User: An arginine on a helix of this bacterial ferredoxin meets a nanobody's framework, CDR1 and CDR3. How do edits to that nanobody fare?

Target: MVGIYLSGTGNTKHCVEKLVSMLEDTAKIVPLENTQITNILEQQDVIILGYPTQFSNAPFMVRDFIKRNAQLWRGKKVFCLNTMGLFSGDGTGCSARLLKKYGAEILGGMQIKMPDSVCDSKLLKKDIKQNRQIVKSADKRIEQAAEQIKRGKYPKEGLSFIAHIKGLFGQRLWFYRKTIGYTDKLKISDACIGCGVCSKVCPMKNIEMNKNRAVPRERCTMCYRCISLCPQKAITLLGEKVQEQCRFEKYE

Starting nanobody: EVQLQASGGGFVQPGGSLRLSCAASGSLSLLLRVGWFRQAPGKEREFVSAITIFRRERSYYADSVKGRFTISRDNSKNTVYLQMNSLRAEDTATYYCAPALFGKRREDYDYWGQGTQVTVSS

Backbone model:
């Protein structure tokens, strides 16, 4: 088995790592941007697929990964693990339907509340004590799910037709417009010192270094990894300034 | 929930063979792994063998049984088998099959079906 994840601020990586280690402690987890990801996927029959919700949907990078490997999903067993700040909507279901279209067996899915990852907004911010409690509650849910999965019983959160309809009429129309509109909206201020951290960590290779300054491209997947790690807080996407550098490590 | 039932135990002479069966109450394909465990009187329950329920199956063995025991499965019959060859007196135990844990926490197993007795004696 393998865990495959997209993670910006560390929330999703933690959840996938915890679930996979409880199911098969010698199994590896790999980031979606791994250069050998197609070969890893080909060699594995059971996939734990983890990603954050973006406006009731899966990130573009996740959807593209599923589509580009359309020939490899037949006969695979997939469990979707979705992380969220408040509401997932169709975040689990949209990937599950796409995988099923390509012949995957969908074992189930989970929708796990985790600390907020939107670093440049005051909305949904909580203190460190509240965020640690959110992580503790998420860990308990993962442990309970692992015990069920060992016995052949799978959580099926967000896979119902009702969750699909709520996602379509609620947030998916906003997601379509928002994600297309933000692929080129990453901003890097004059506080940038040219350290190159953001260029190295970007899963989409969206950031190039030019004359000691980071320069964004048009491939942003809204993961908040570069924003949460910039030592100068020079990077924004949705807001005008960094309010908090949300990082999972702060809440463990 | 898929339940597992062990059968096929019995009395056998040293050097003999037995084949144990682990029948699932539902689809075996809902499980990720099935393991065989054994418990001798007055001893702790120990791992024997496990098999993954994947297209590319993997088999695992305790060192004490490696080369003598073979685990296999038949998905069409929803059954896992343990072929035990070259049996020794120390293999005498009650044998159980369960959803296998490949963790370090074997004591976390709290769900066991009935076992099947294997007795190796002249």
């Amino acid at each position: 088995m393998v865990g495959i994840y997209l993670s910006g601020t560390g929330n999703t990586k933690h959840c996938v790592e915890k679930l996979v280690s409880m199911l098969e402690d010698t199994a590896k987890i790999v980031p979606l941007e791994n250069t050998q990801i197609t070969n890893i996927l080909e060699q594995q029959d059971v996939i734990i697929l983890g990603y954050p919700t973006q406006f009731s949907n899966a990130p573009f990078m996740v959807r593209d990964f599923i589509k580009r490997n359309a020939q490899l999903w037949r006969g695979k067993k997939v469990f979707c693990l979705n992380t969220m700040g408040l509401f997932s909507g169709d975040g689990t279901g949209c990937s599950a339907r796409l995988l099923k279209k390509y012949g995957a067996e969908i074992l189930g899915g989970m929708q796990i509340k985790m600390p907020d990852s939107v670093c440049d907004s005051k909305l949904l911010k909580k203190d460190i004590k509240q965020n640690r409690q959110i992580v503790k509650s998420a860990d308990k849910r993962i442990e309970q799910a692992a015990e069920q999965i060992k016995r052949g019983k799978y959580p099926k959160e967000g896979l119902s037709f009702i969750a699909h309809i709520k996602g379509l009429f609620g947030q998916r129309l906003w997601f379509y417009r928002k994600t297309i509109g933000y692929t080129d909206k990453l901003k890097i201020s004059d506080a940038c010192i040219g350290c190159g951290v953001c260029s190295k960590v970007c899963p989409m290779k969206n950031i190039e270094m030019n004359k000691n300054r980071a320069v964004p491209r048009e491939r942003c997947t809204m993961c908040y990894r570069c924003i949460s790690l910039c030592p100068q807080k020079a990077i924004t996407l949705l807001g005008e300034k960094v309010q908090e550098q949300c990082r999972f490590e702060k809440y463990e | 929930e898929v339940q597992l039932q062990a059968s096929g135990g019995g009395f056998v002479q040293p050097g003999g063979s037995l084949r144990l069966s682990c029948a699932a109450s539902g689809s075996l394909s809902l499980l990720l792994r099935v393991g065989w465990f054994r418990q001798a009187p007055g001893k702790e329950r120990e791992f024997v063998s496990a098999i993954t329920i994947f297209r590319r199956e993997r088999s695992y063995y305790a060192d004490s049984v490696k080369g003598r025991f073979t685990i296999s499965r038949d998905n069409s019959k929803n059954t896992v088998y343990l072929q035990m060859n070259s049996l020794r007196a120390e293999d005498t135990a009650t044998y159980y099959c369960a959803p296998a844990l490949f963790g370090k926490r074997r004591e976390d197993y709290d769900y066991w079906g009935q076992g099947t007795q294997v007795t190796v004696s002249s």

Reply: That is the target's R151, and numbering runs sequentially along each chain. All structures and outcomes here are computed predictions, not measurements. Each mutant is compared with the baseline, the best design so far.

User: What about D110G? The binder's D110, in CDR3, has no steady target contact.

Reply: It is predicted to be harmful. The mutant has no reliable pose. Contacts don't explain this, though glycine may loosen the loop.

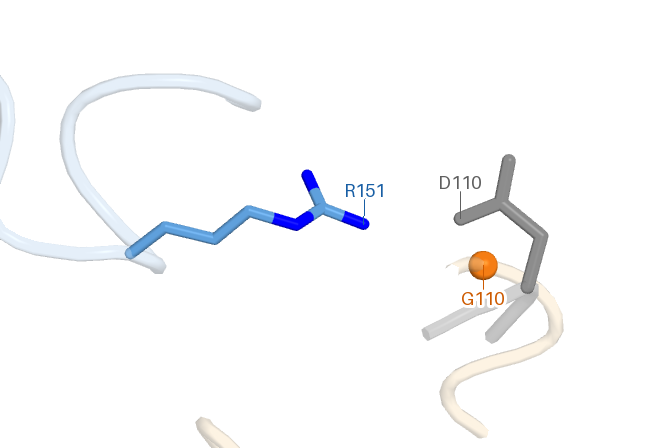
D110G is shown with the target's R151, with the old side chain gray, the new one orange and target residues blue. In every panel, a dashed line is a polar contact in that particular model; a bond that most other predictions lack is treated as absent in the text.

User: And L30V+R55M? In CDR1, L30 hydrogen-bonds through its backbone to the target's Y154, while R55 in CDR2 grazes the target's D45.

Reply: Predicted affinity is lower. The binding mode becomes uncertain, and either edit could be responsible.

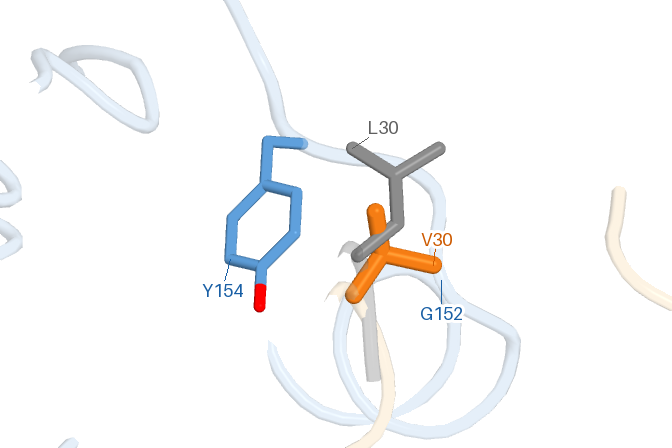
L30V is shown with the target's G152 and Y154.

User: What does L30Y do alone, at that same link to Y154?

Reply: It is expected to hurt. No dependable pose emerges. A backbone bond doesn't require leucine, so perhaps the aromatic ring fits poorly here.

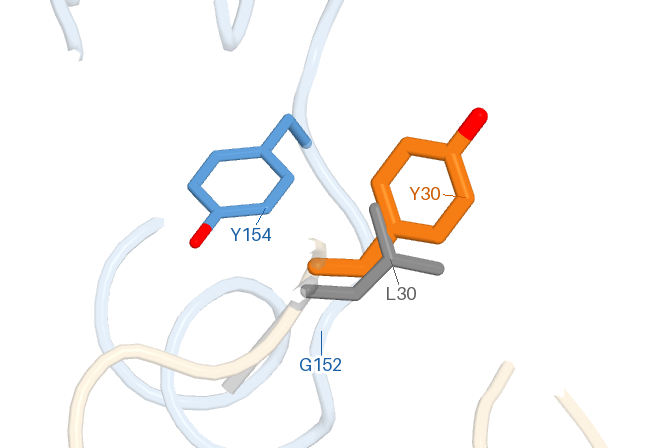
L30Y is shown with the target's G152 and Y154.

User: How about R55E+D110N, changing the arginine beside the target's D45 and the aspartate without a steady partner?

Reply: The pair is predicted to be harmful. Its placement is unclear. Glutamate might repel D45, but D110N could also contribute.

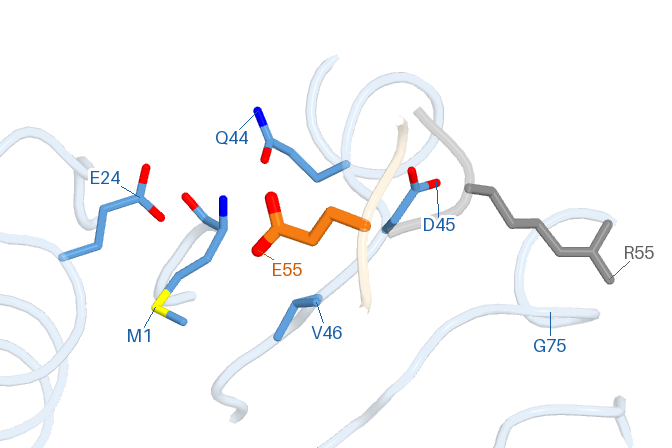
R55E, laid onto the earlier design's pose, is shown with target residues including Q44, D45 and V46.

User: And R55E+R58S? These CDR2 arginines lightly touch the target's D45 and Q44, respectively.

Reply: Predicted affinity is lower, with no trustworthy pose. Losing positive charge near an acidic residue is a plausible cause, though neither edit is isolated.

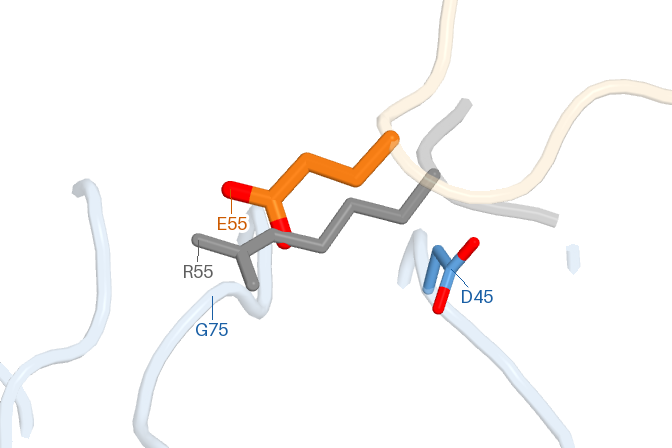
R55E is shown with the target's D45 and G75.

User: What of L30S+R58H, at the contacts with the target's Y154 and Q44?

Reply: This mutant is expected to hurt binding. It has no convincing pose either. Serine gives up hydrophobic bulk and histidine most of the charge, and either loss might matter.

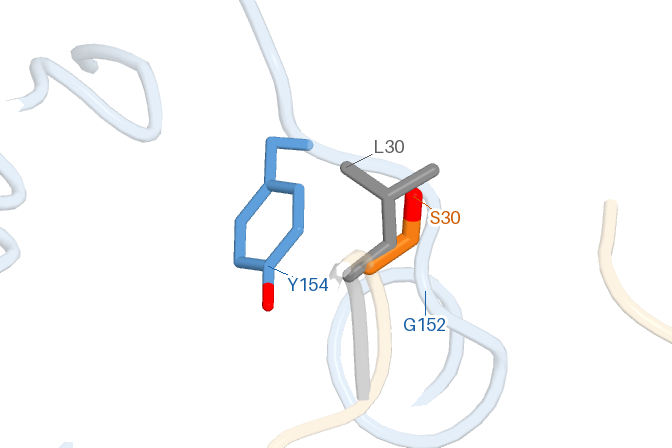
L30S is shown with the target's G152 and Y154.

User: Consider L32Q+Y111W. CDR1's L32 brushes the target's M1, V46, I149 and Y154, and CDR3's Y111 rests against R151.

Reply: Together they are predicted to be harmful. The pose is unresolved. Glutamine may suit that hydrophobic patch poorly, or tryptophan may crowd R151.

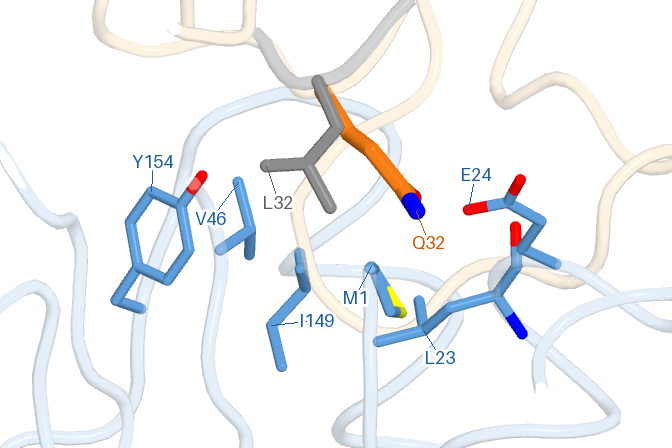
L32Q, laid onto the earlier design's pose, is shown with target residues including M1, V46, I149 and Y154.

User: What about Y109Q? This CDR3 tyrosine has no lasting contact with the target.

Reply: It is predicted to be helpful, and joins the baseline. Q109 has no steady partner either. Elsewhere, the binder's R56 gains a hydrogen bond to the target's Q43 backbone, while its R33 stops packing against the target's E24. The effect seems indirect, perhaps through loop shape.

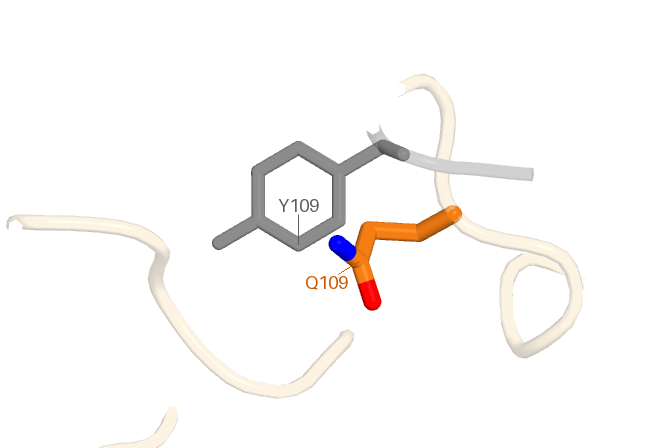
Y109Q is shown with no target residue close enough to draw.

User: And F54T? In this baseline, CDR2's F54 lies against the target's V46.

Reply: Predicted affinity is much higher, so the edit is kept. T54 packs against the target's D45 instead. The binder's L31 gains a backbone hydrogen bond to the target's K77, and R55 bonds to the target's R74 backbone, though the R56 bond to Q43 goes. A small polar side chain probably suits the acidic neighbor and lets the loops settle.

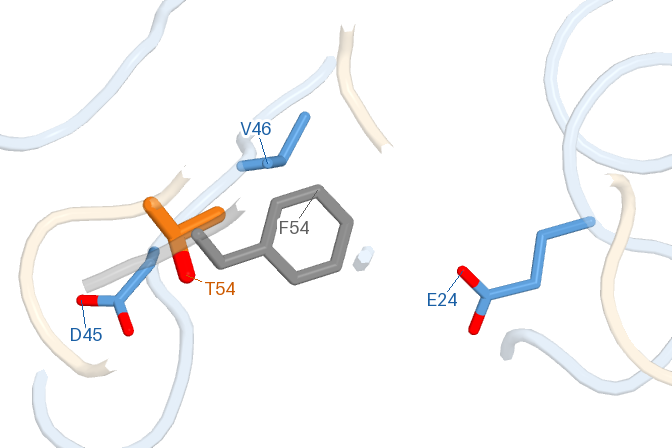
F54T is shown with the target's E24, D45 and V46.

User: How does L31F+Y111S fare? CDR1's L31 has that K77 bond and leans on R151, which Y111 now only skims.

Reply: The pair is expected to help, and both edits carry forward. F31 keeps those contacts and adds the target's G152, while S111 has no steady partner. In CDR3, F102 gains backbone-to-backbone hydrogen bonds with the target's L23 and D25, and K104 with its S21. The binder's V2 loses its backbone bond to R151. The ring may cover the helix end better, or serine may free CDR3, but the credit can't be divided.

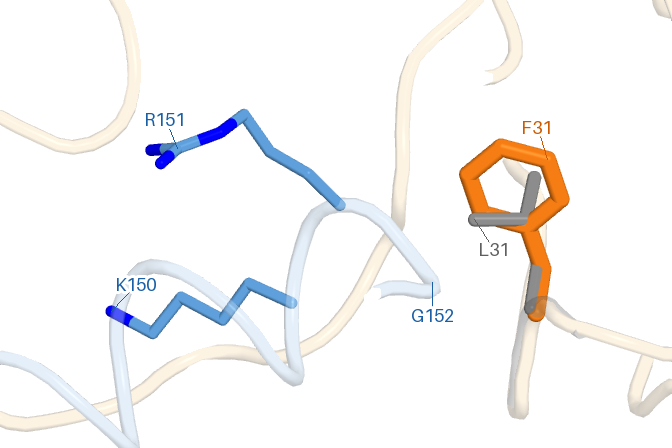
L31F is shown with the target's K150, R151 and G152.

User: What about S29T, where CDR1's serine makes a backbone hydrogen bond to the target's K77?

Reply: It is predicted to be harmless, with no clear gain, so the baseline stays. Threonine keeps the bond, probably because an extra methyl leaves the main chain undisturbed.

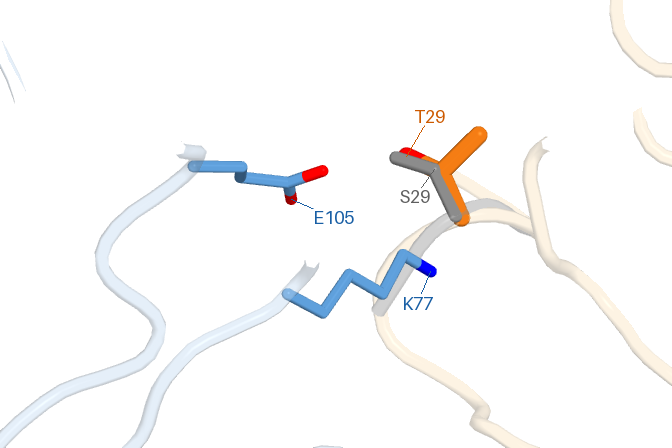
S29T is shown with the target's K77 and E105.

User: And I53Q? CDR2's I53 also bonds to K77 through its backbone.

Reply: Predicted affinity is about the same, and the edit isn't adopted. Q53 retains the bond, although F31 loses its own to K77. The main chain seems to matter more here than the side chain.

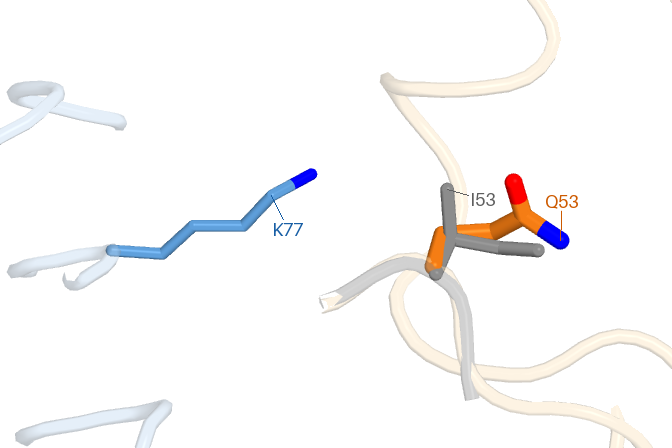
I53Q is shown with the target's K77.

User: What does L101D+G103Y do in CDR3? L101 packs against the target's L23 and K150, and G103 pairs backbones with L23.

Reply: It is expected to hurt badly. No credible pose remains. Aspartate puts charge into a hydrophobic contact, and tyrosine may obstruct the close backbone approach that glycine allows. Either could suffice.

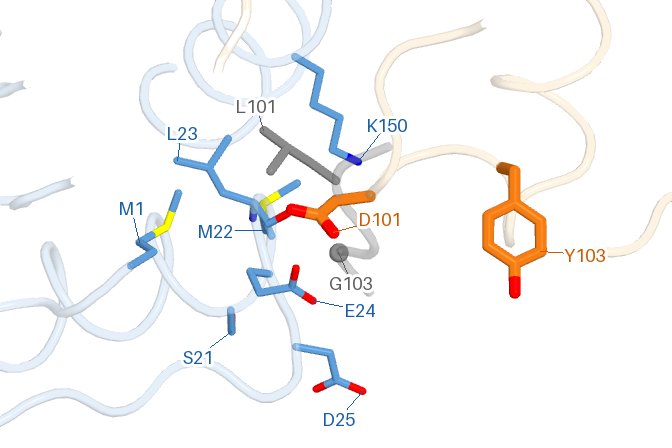
L101D+G103Y, laid onto the earlier design's pose, is shown with target residues including L23, E24, D25 and K150.

User: And A100D+D108N, also in CDR3? A100 grazes the target's E24, while D108 sits near the like-charged E147 of the target.

Reply: Predicted affinity is much lower. Neither new residue holds a steady contact. The binder's R56 gains packing on the target's Q43, but R33 loses its salt bridge to E24, and F102 its bond to L23. An acid beside E24 may disrupt this region, masking any relief from D108N.

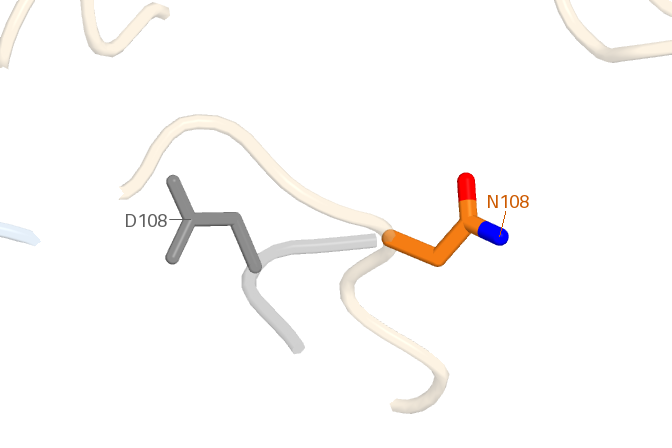
D108N is shown with the old binder laid onto the new pose and no target residue close enough to draw.

User: What about L30W+L101F? L30 now packs on the target's G152 as well as bonding to Y154, and L101 sits against L23 and K150.

Reply: The pair is predicted to be very harmful. W30 keeps the bond and packs on the target's Y154 and K156 rather than G152, while F101 adds the target's I149. The binder's L32 and R56 also gain contacts. However, its E1 loses a salt bridge to R151, F31 comes off R151, and K104 comes off the target's D25. The larger rings may shift the binder out of position.

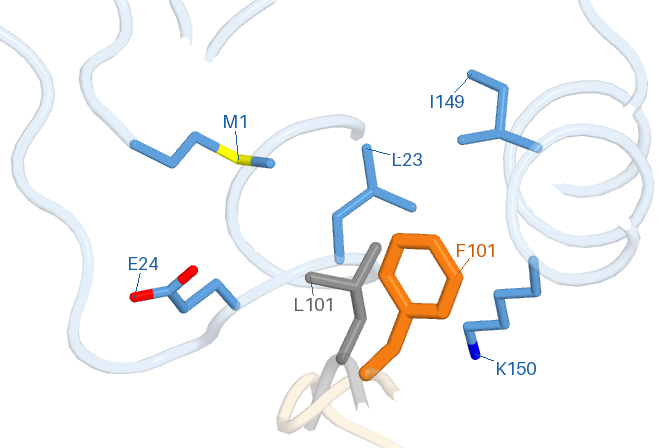
L101F is shown with target residues including L23, I149 and K150.

User: Which design is best overall, and what does this target want?

Reply: The best carries L31F+F54T+Y109Q+Y111S, with a confidently modelled interface and much higher predicted affinity than the start.

Final nanobody: EVQLQASGGGFVQPGGSLRLSCAASGSLSLFLRVGWFRQAPGKEREFVSAITITRRERSYYADSVKGRFTISRDNSKNTVYLQMNSLRAEDTATYYCAPALFGKRREDQDSWGQGTQVTVSS

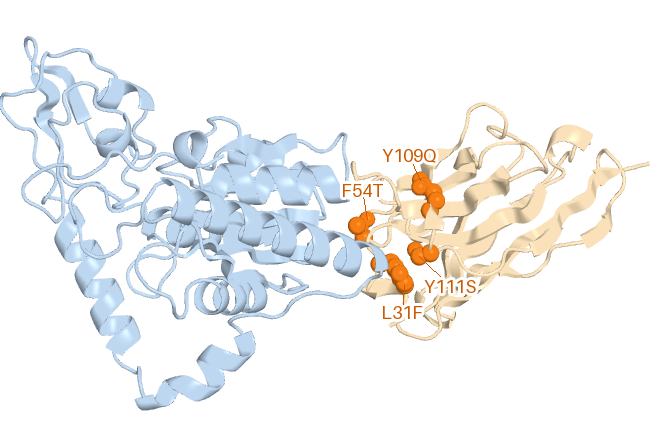
The whole final complex is shown with the target pale blue, the binder pale orange and the changed side chains as orange spheres.

The predictions favor a binder that holds three regions. Around the target's K150 to Y154, they favor leucine at binder positions 30 and 101 and the F31 ring against R151, alongside S111 and a salt bridge from E1. Along the target's S21 to D25, they favor backbone pairing from binder residues 102 to 104, with glycine at 103, and R33's salt bridge to E24. Near the target's D45 and V46, they favor small, polar T54, hydrophobic L32 and the arginines at 55, 56 and 58. The target's K77 takes backbone bonds, and binder positions 29 and 53 tolerate the edits tried.

Away from direct contact, the predictions favor Q109 and keeping D110. They argue against new acids near the target's E24 or D45, charge at binder position 101, and bulky rings at 30 or 101, though most of those warnings rest on paired edits.